Q: The target is a PIN domain-containing protein from the Microgenomates group, and its largely helical site mixes greasy side chains with charged ones. How can a 91-residue minibinder cover the first kind while accommodating the second?

The target sequence: MKSYLIDASIVLKSILNEDASVSEKFQELLKKVVSGKTQISSQKFLITEVANGIRYGEKDKTAGTQYLKVFLELPIKYLTLSKNLHKIILEASYDIGTTVYDTSYHILAKAQGAIFLTCDENYYKKAKDIGDIELVK

The starting binder: MSRLQRKAIANLREARDVRDPAQQAKELYYHFLGAAFLILRFPELRDEGMELLDEAKPAVERGERVSERLVEKLIRLVEKVGRAEERRARQ

A: It begins with its second helix across the hydrophobic patch and its first and third helices pairing with nearby charges. All structures and effects described here are computed predictions, not measurements.

Q: What do the binder mutations E27P, L33I and F37Y do together?

A: The mutant is predicted to bind far more weakly. Originally, E27 rests on target V34, L33 on target V70, E73 and L74, and F37 on target I15, V70 and L74. No reliable binding arrangement emerges for the mutant. Proline may disrupt helix 2, though the three effects cannot be separated.

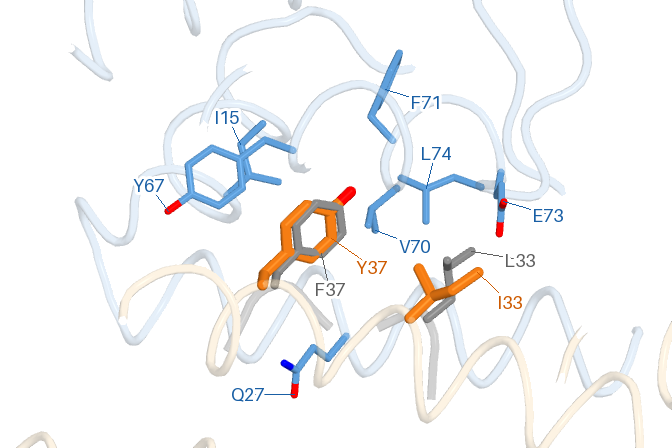
Binder mutations F37Y and L33I near target I15, V70, F71 and L74, with old side chains gray, new ones orange and target residues blue. These views use one predicted model apiece and draw its polar contacts as dashes; the text counts only contacts that most of the models share.

Q: And L33E alone?

A: It is predicted to be severely damaging. Glutamate reaches the same neighbors as leucine, but puts a negative charge beside target E73 and against hydrophobic V70 and L74. Binder Y29 also loses its hydrogen bond to E73. Repulsion and the cost of burying a charge are likely causes.

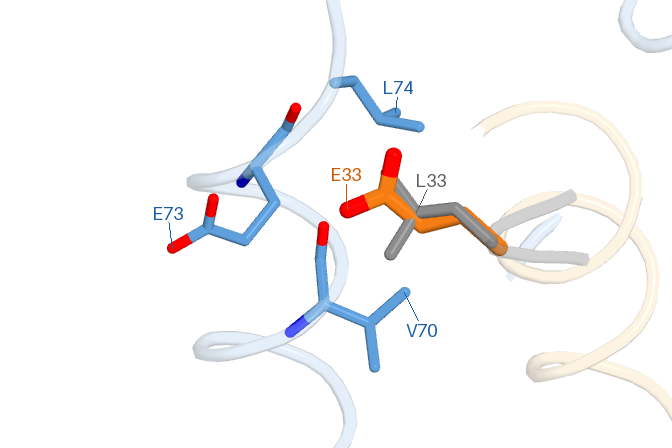
Binder L33E beside target V70, E73 and L74.

Q: What about K7G, in helix 1?

A: This mutant is predicted to bind more tightly and becomes the current lead. The lysine's salt bridge to target E28 disappears, and glycine only grazes target Q27, but binder L4 gains a backbone hydrogen bond to Q27. Removing the lysine may let the helix settle better.

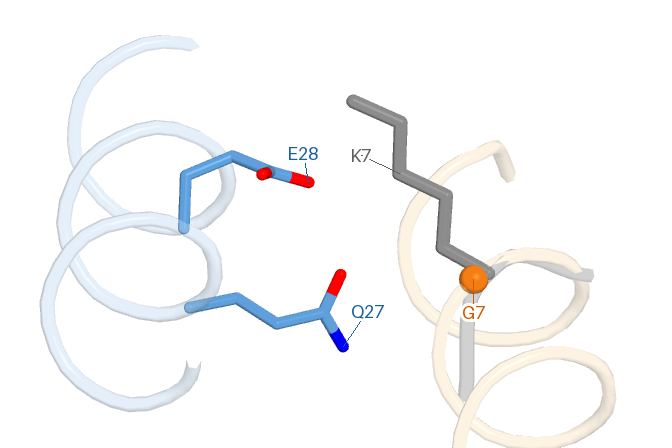
Binder K7G near target Q27 and E28.

Q: How do R3E, L4A and L33M fare?

A: Much weaker binding is predicted. Binder position 3 now brings a like charge to target E24, where arginine lay before. Alanine gives up L4's hold on target S23, E24 and Q27, and methionine misses target V70. Any of these could contribute.

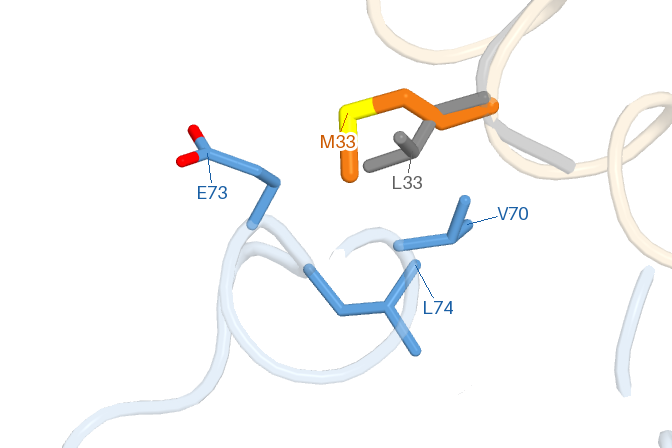
Binder L33M with target V70, E73 and L74.

Q: What happens with K26I, L33K and L40A?

A: The combination is predicted to be highly damaging, and its placement on the target is uncertain. Binder K26 only brushes target V34 in the current lead, so the likelier costs are a charge replacing L33 and the removal of L40's cover over target Q66 and Y67.

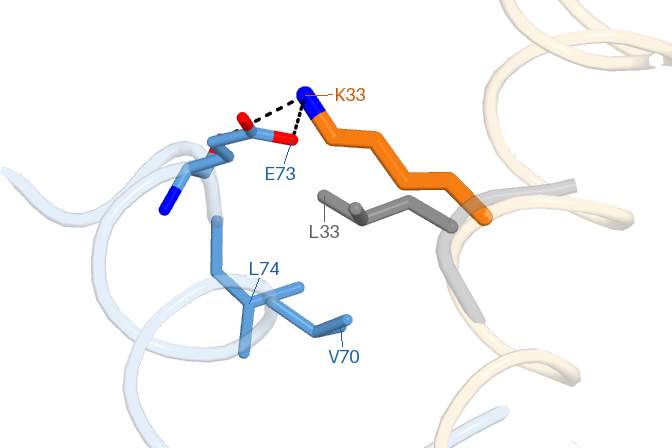
Binder L33K near target V70, E73 and L74.

Q: And E27K, L33E and D54A?

A: They are predicted to weaken binding greatly, with no dependable pose to inspect. L33E, already unfavorable alone, may be explanation enough. The other mutations alter the binder's contact with target V34 and remove the acid that pairs with target K69.

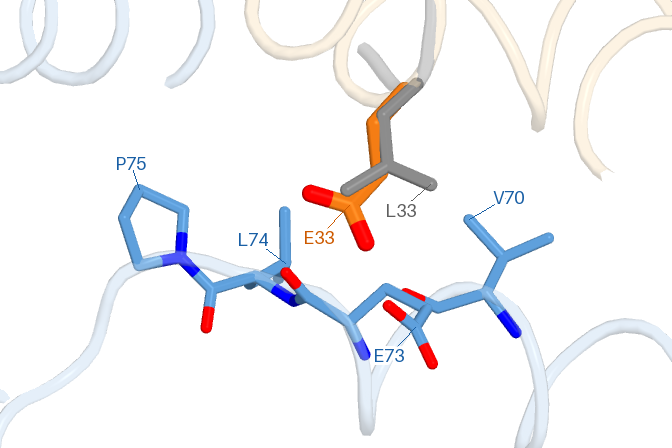
Binder L33E, laid onto the earlier design's pose, near target V70, E73, L74 and P75.

Q: What comes of K26N with L53F?

A: This pair is predicted to bind far more weakly. The original residues lightly touch target V34 and V70, respectively, and neither replacement keeps a steady contact. Binder H31 gains contact with V34, while binder Q23 loses its hydrogen bond to that residue's backbone. These small shifts do not readily explain so large a drop.

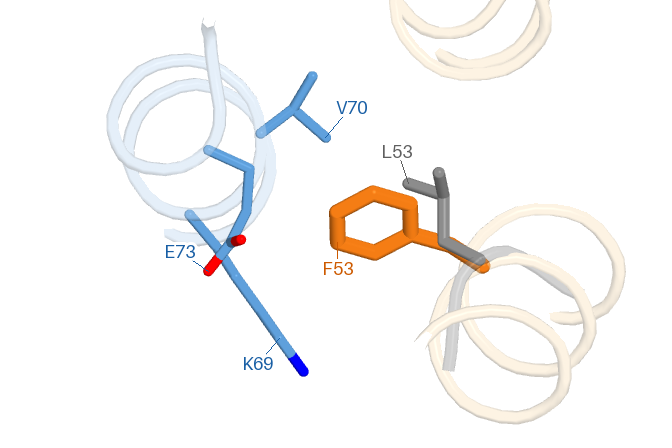
Binder L53F near target K69, V70 and E73.

Q: What about A8Y, Y29D and R46A?

A: A heavily damaging effect is predicted, and the binder finds no convincing position. Aspartate replaces Y29's hydrogen bond donor with a charge that could repel target E73. Alanine removes the arginine lying on target A63, and tyrosine adds bulk near target Q27. Their individual shares are unknown.

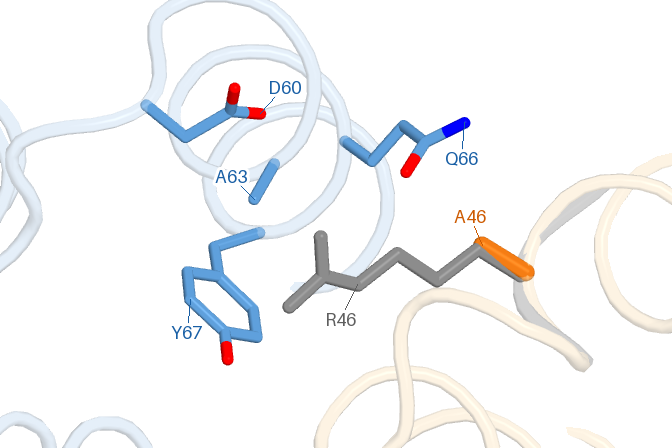
Binder R46A, laid onto the earlier design's pose, near target D60, A63, Q66 and Y67.

Q: How do L4I, M50Q and K57R compare with the current lead?

A: The mutant is predicted to bind more weakly. Arginine preserves the salt bridge to target E73, but isoleucine no longer packs against target Q27. Where M50 in helix 3 spans target Q66, K69 and V70, glutamine reaches only K69, and binder D54's salt bridge to K69 goes too. Thinner packing is a plausible cause.

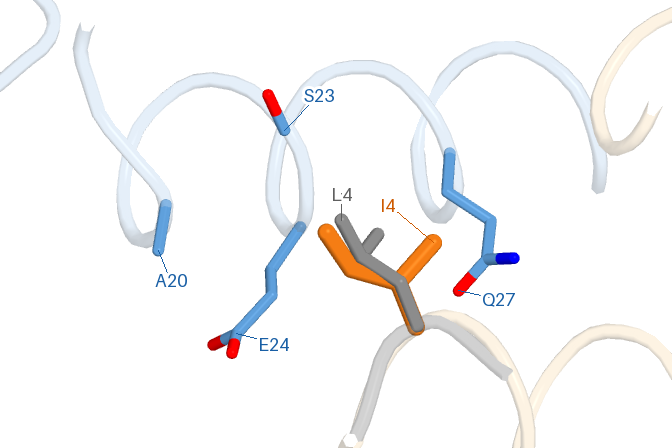
Binder L4I beside target A20, S23, E24 and Q27.

Q: What does L40F do?

A: It is predicted to be very damaging. The ring keeps leucine's contacts with target Q66 and Y67 and extends to target V70, but binder M50 loses V70. The extra bulk seems to displace a neighbor instead of filling empty space.

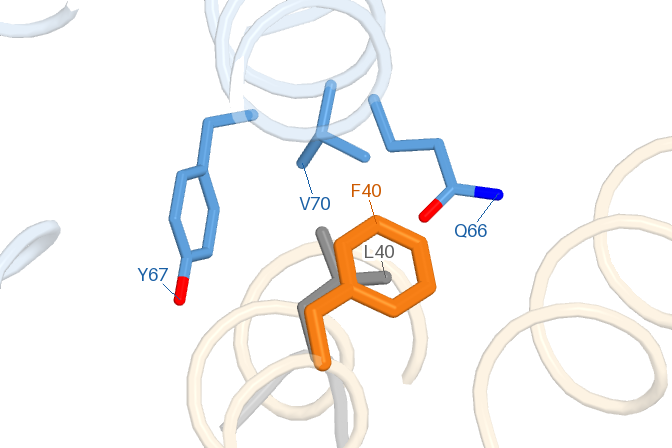
Binder L40F against target Q66, Y67 and V70.

Q: And F37Y by itself?

A: Weaker binding is predicted. Phenylalanine nestles among target I15, V70, F71 and L74. Tyrosine keeps I15 and V70 and hydrogen bonds to the backbone of F71, but gives up packing against F71 and L74. The new bond apparently does not repay the cost of a hydroxyl in this greasy pocket.

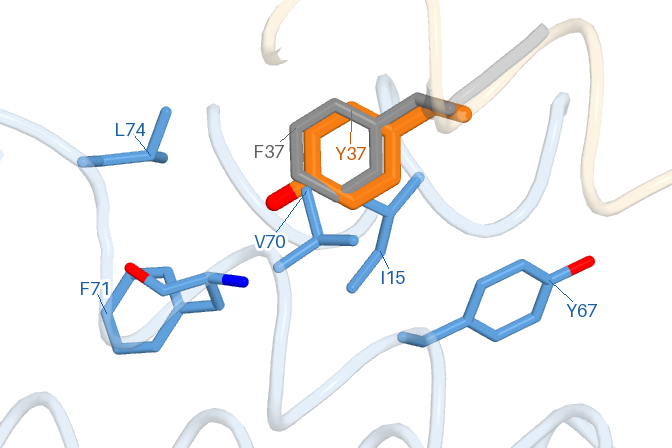
Binder F37Y among target I15, Y67, V70, F71 and L74.

Q: What about G7Q, G34F and L53I?

A: Together they are predicted to be advantageous, and this mutant becomes the current lead. Binder G34 hardly reaches target L30, whereas phenylalanine covers target F26, Q27 and L30. Glutamine also rests on Q27, and isoleucine stays at the fringe of target V70. Binder R3 gains a salt bridge to target E24, though binder L33 slips off target L74. Filling the space at position 34 is an appealing explanation, but it is not tested alone.

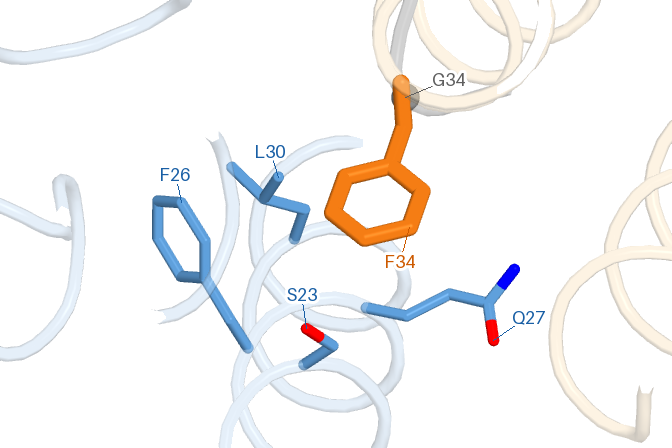
Binder G34F facing target S23, F26, Q27 and L30.

Q: How does A36F with R46K fare?

A: It is predicted to bind much more weakly. Lysine keeps the salt bridge to target D60 but loses arginine's contact with target A63. Phenylalanine touches target V70 as alanine does, while binder M50 loses V70. That echoes L40F and suggests crowding, although either mutation could matter.

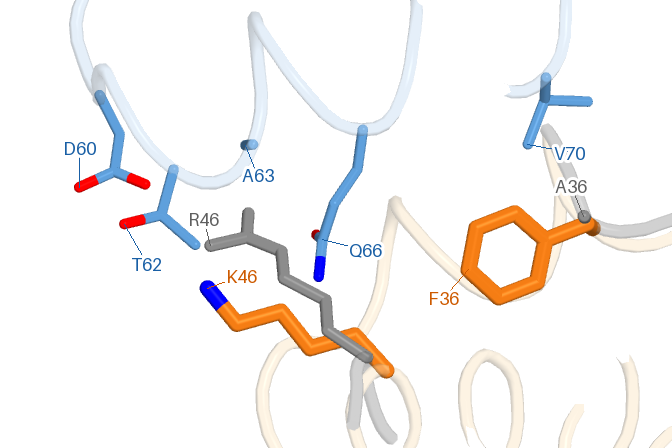
Binder R46K and A36F near target D60, A63, Q66 and V70.

Q: And K26R with R41Q?

A: Tighter binding is predicted, making this the current lead. Unlike the lysine, binder R26 packs against target V34 and hydrogen bonds to the backbone of target V33 and V34, as suits a side chain with several donors at a helix end. Glutamine keeps position 41's contact with target N17. Binder L33 regains target L74, and binder F37 adds contact with target Y67 and a backbone hydrogen bond to N17. The credit belongs to the pair.

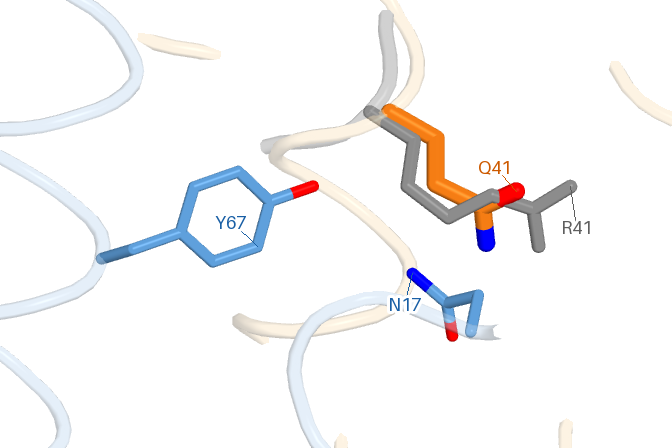
Binder R41Q beside target N17 and Y67.

Q: What do Q23A, R26L and L33I do?

A: They are predicted to be damaging. Alanine and leucine cannot supply the side-chain hydrogen bonds that binder Q23 and R26 make to the target backbone around V34. Isoleucine retains target E73 but loses V70 and L74, and binder R46 parts from target D60. A new hydrogen bond from binder D47 to target Q66 apparently cannot compensate.

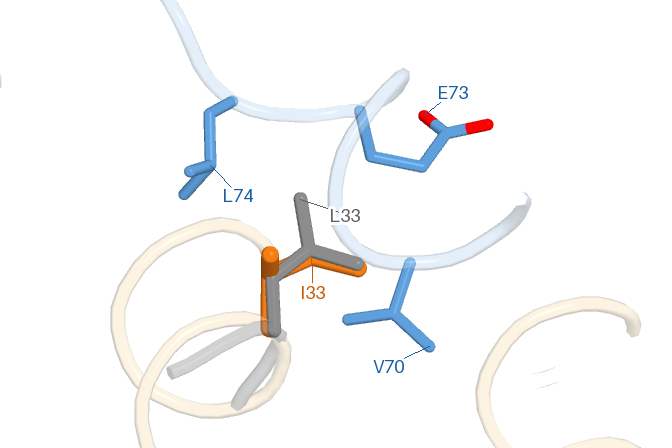
Binder L33I near target V70, E73 and L74.

Q: What about L4N with F37V?

A: This mutant is predicted to bind far more weakly. Asparagine only skims the stretch around target S23, E24 and Q27 that leucine covers. Valine reaches target I15 but not Y67, V70, F71 or L74, so it is probably too small for the pocket, though both mutations shed packing.

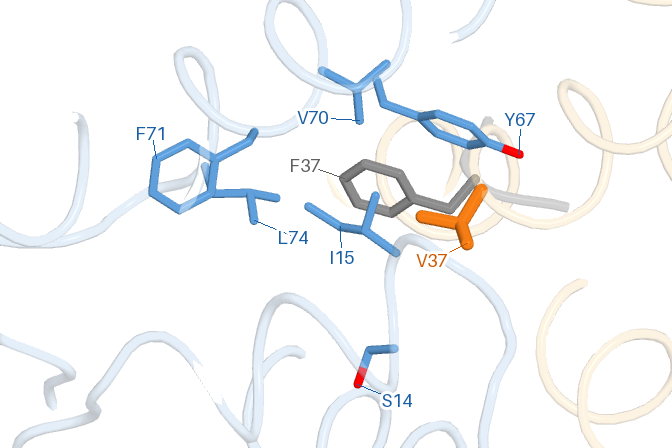
Binder F37V among target I15, Y67, V70, F71 and L74.

Q: And R26K, L33I and F34L?

A: Although chemically conservative, the set is predicted to be severely damaging. Lysine keeps the hydrogen bond to target V34 but not V33, isoleucine loses target V70, and leucine falls short of target F26. Binder L4's hydrogen bond to target Q27 and binder R46's salt bridge to target D60 also vanish. Several modest losses may add up.

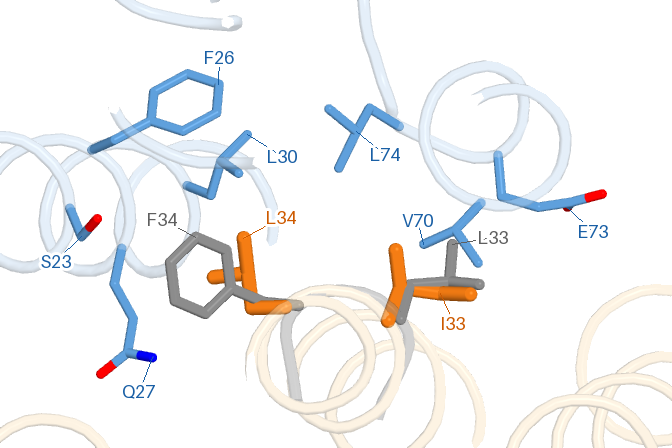
Binder F34L and L33I near target F26, Q27, L30, V70, E73 and L74.

Q: Which design comes out best overall?

A: The one carrying K7Q (by way of glycine), K26R, G34F, R41Q and L53I. It is predicted to bind far more tightly than the start, with a confidently modelled interface.

Its sequence: MSRLQRQAIANLREARDVRDPAQQARELYYHFLFAAFLILQFPELRDEGMELIDEAKPAVERGERVSERLVEKLIRLVEKVGRAEERRARQ

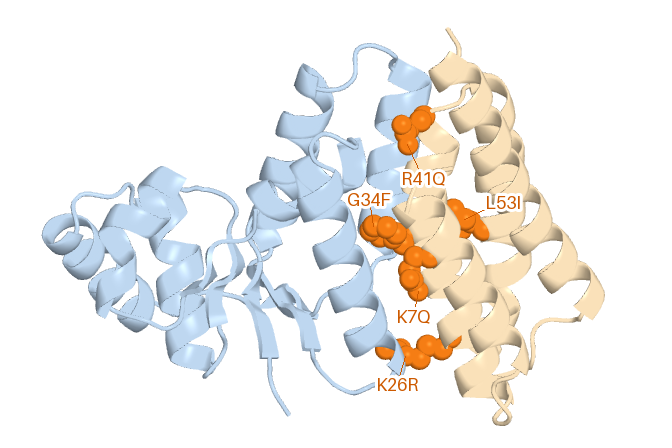
The final complex, with the target pale blue, the binder pale orange and side chains that differ from the start as orange spheres.

Q: What does this target want from a binder?

A: The predictions favor a closely fitted hydrophobic core on helix 2: leucine at binder position 33 over target V70 and L74, phenylalanine at 37 in the pocket beside target I15 and F71, and leucine at 40 against target Q66 and Y67. With less certainty, since they come from combined mutations, they favor phenylalanine at binder position 34 over target F26 and L30, a small residue at 36, methionine at 50 and leucine at 4.

Around that core, the best design offers donors, binder Q23 and R26, to the target backbone near V34. It pairs binder R3, R46 and K57 with target E24, D60 and E73, and binder E14 with target K31. Not every salt bridge is needed, as replacing binder K7 shows. The predictions argue against charge at binder position 33, a hydroxyl or a small side chain at 37, and extra bulk that pushes binder M50 off target V70.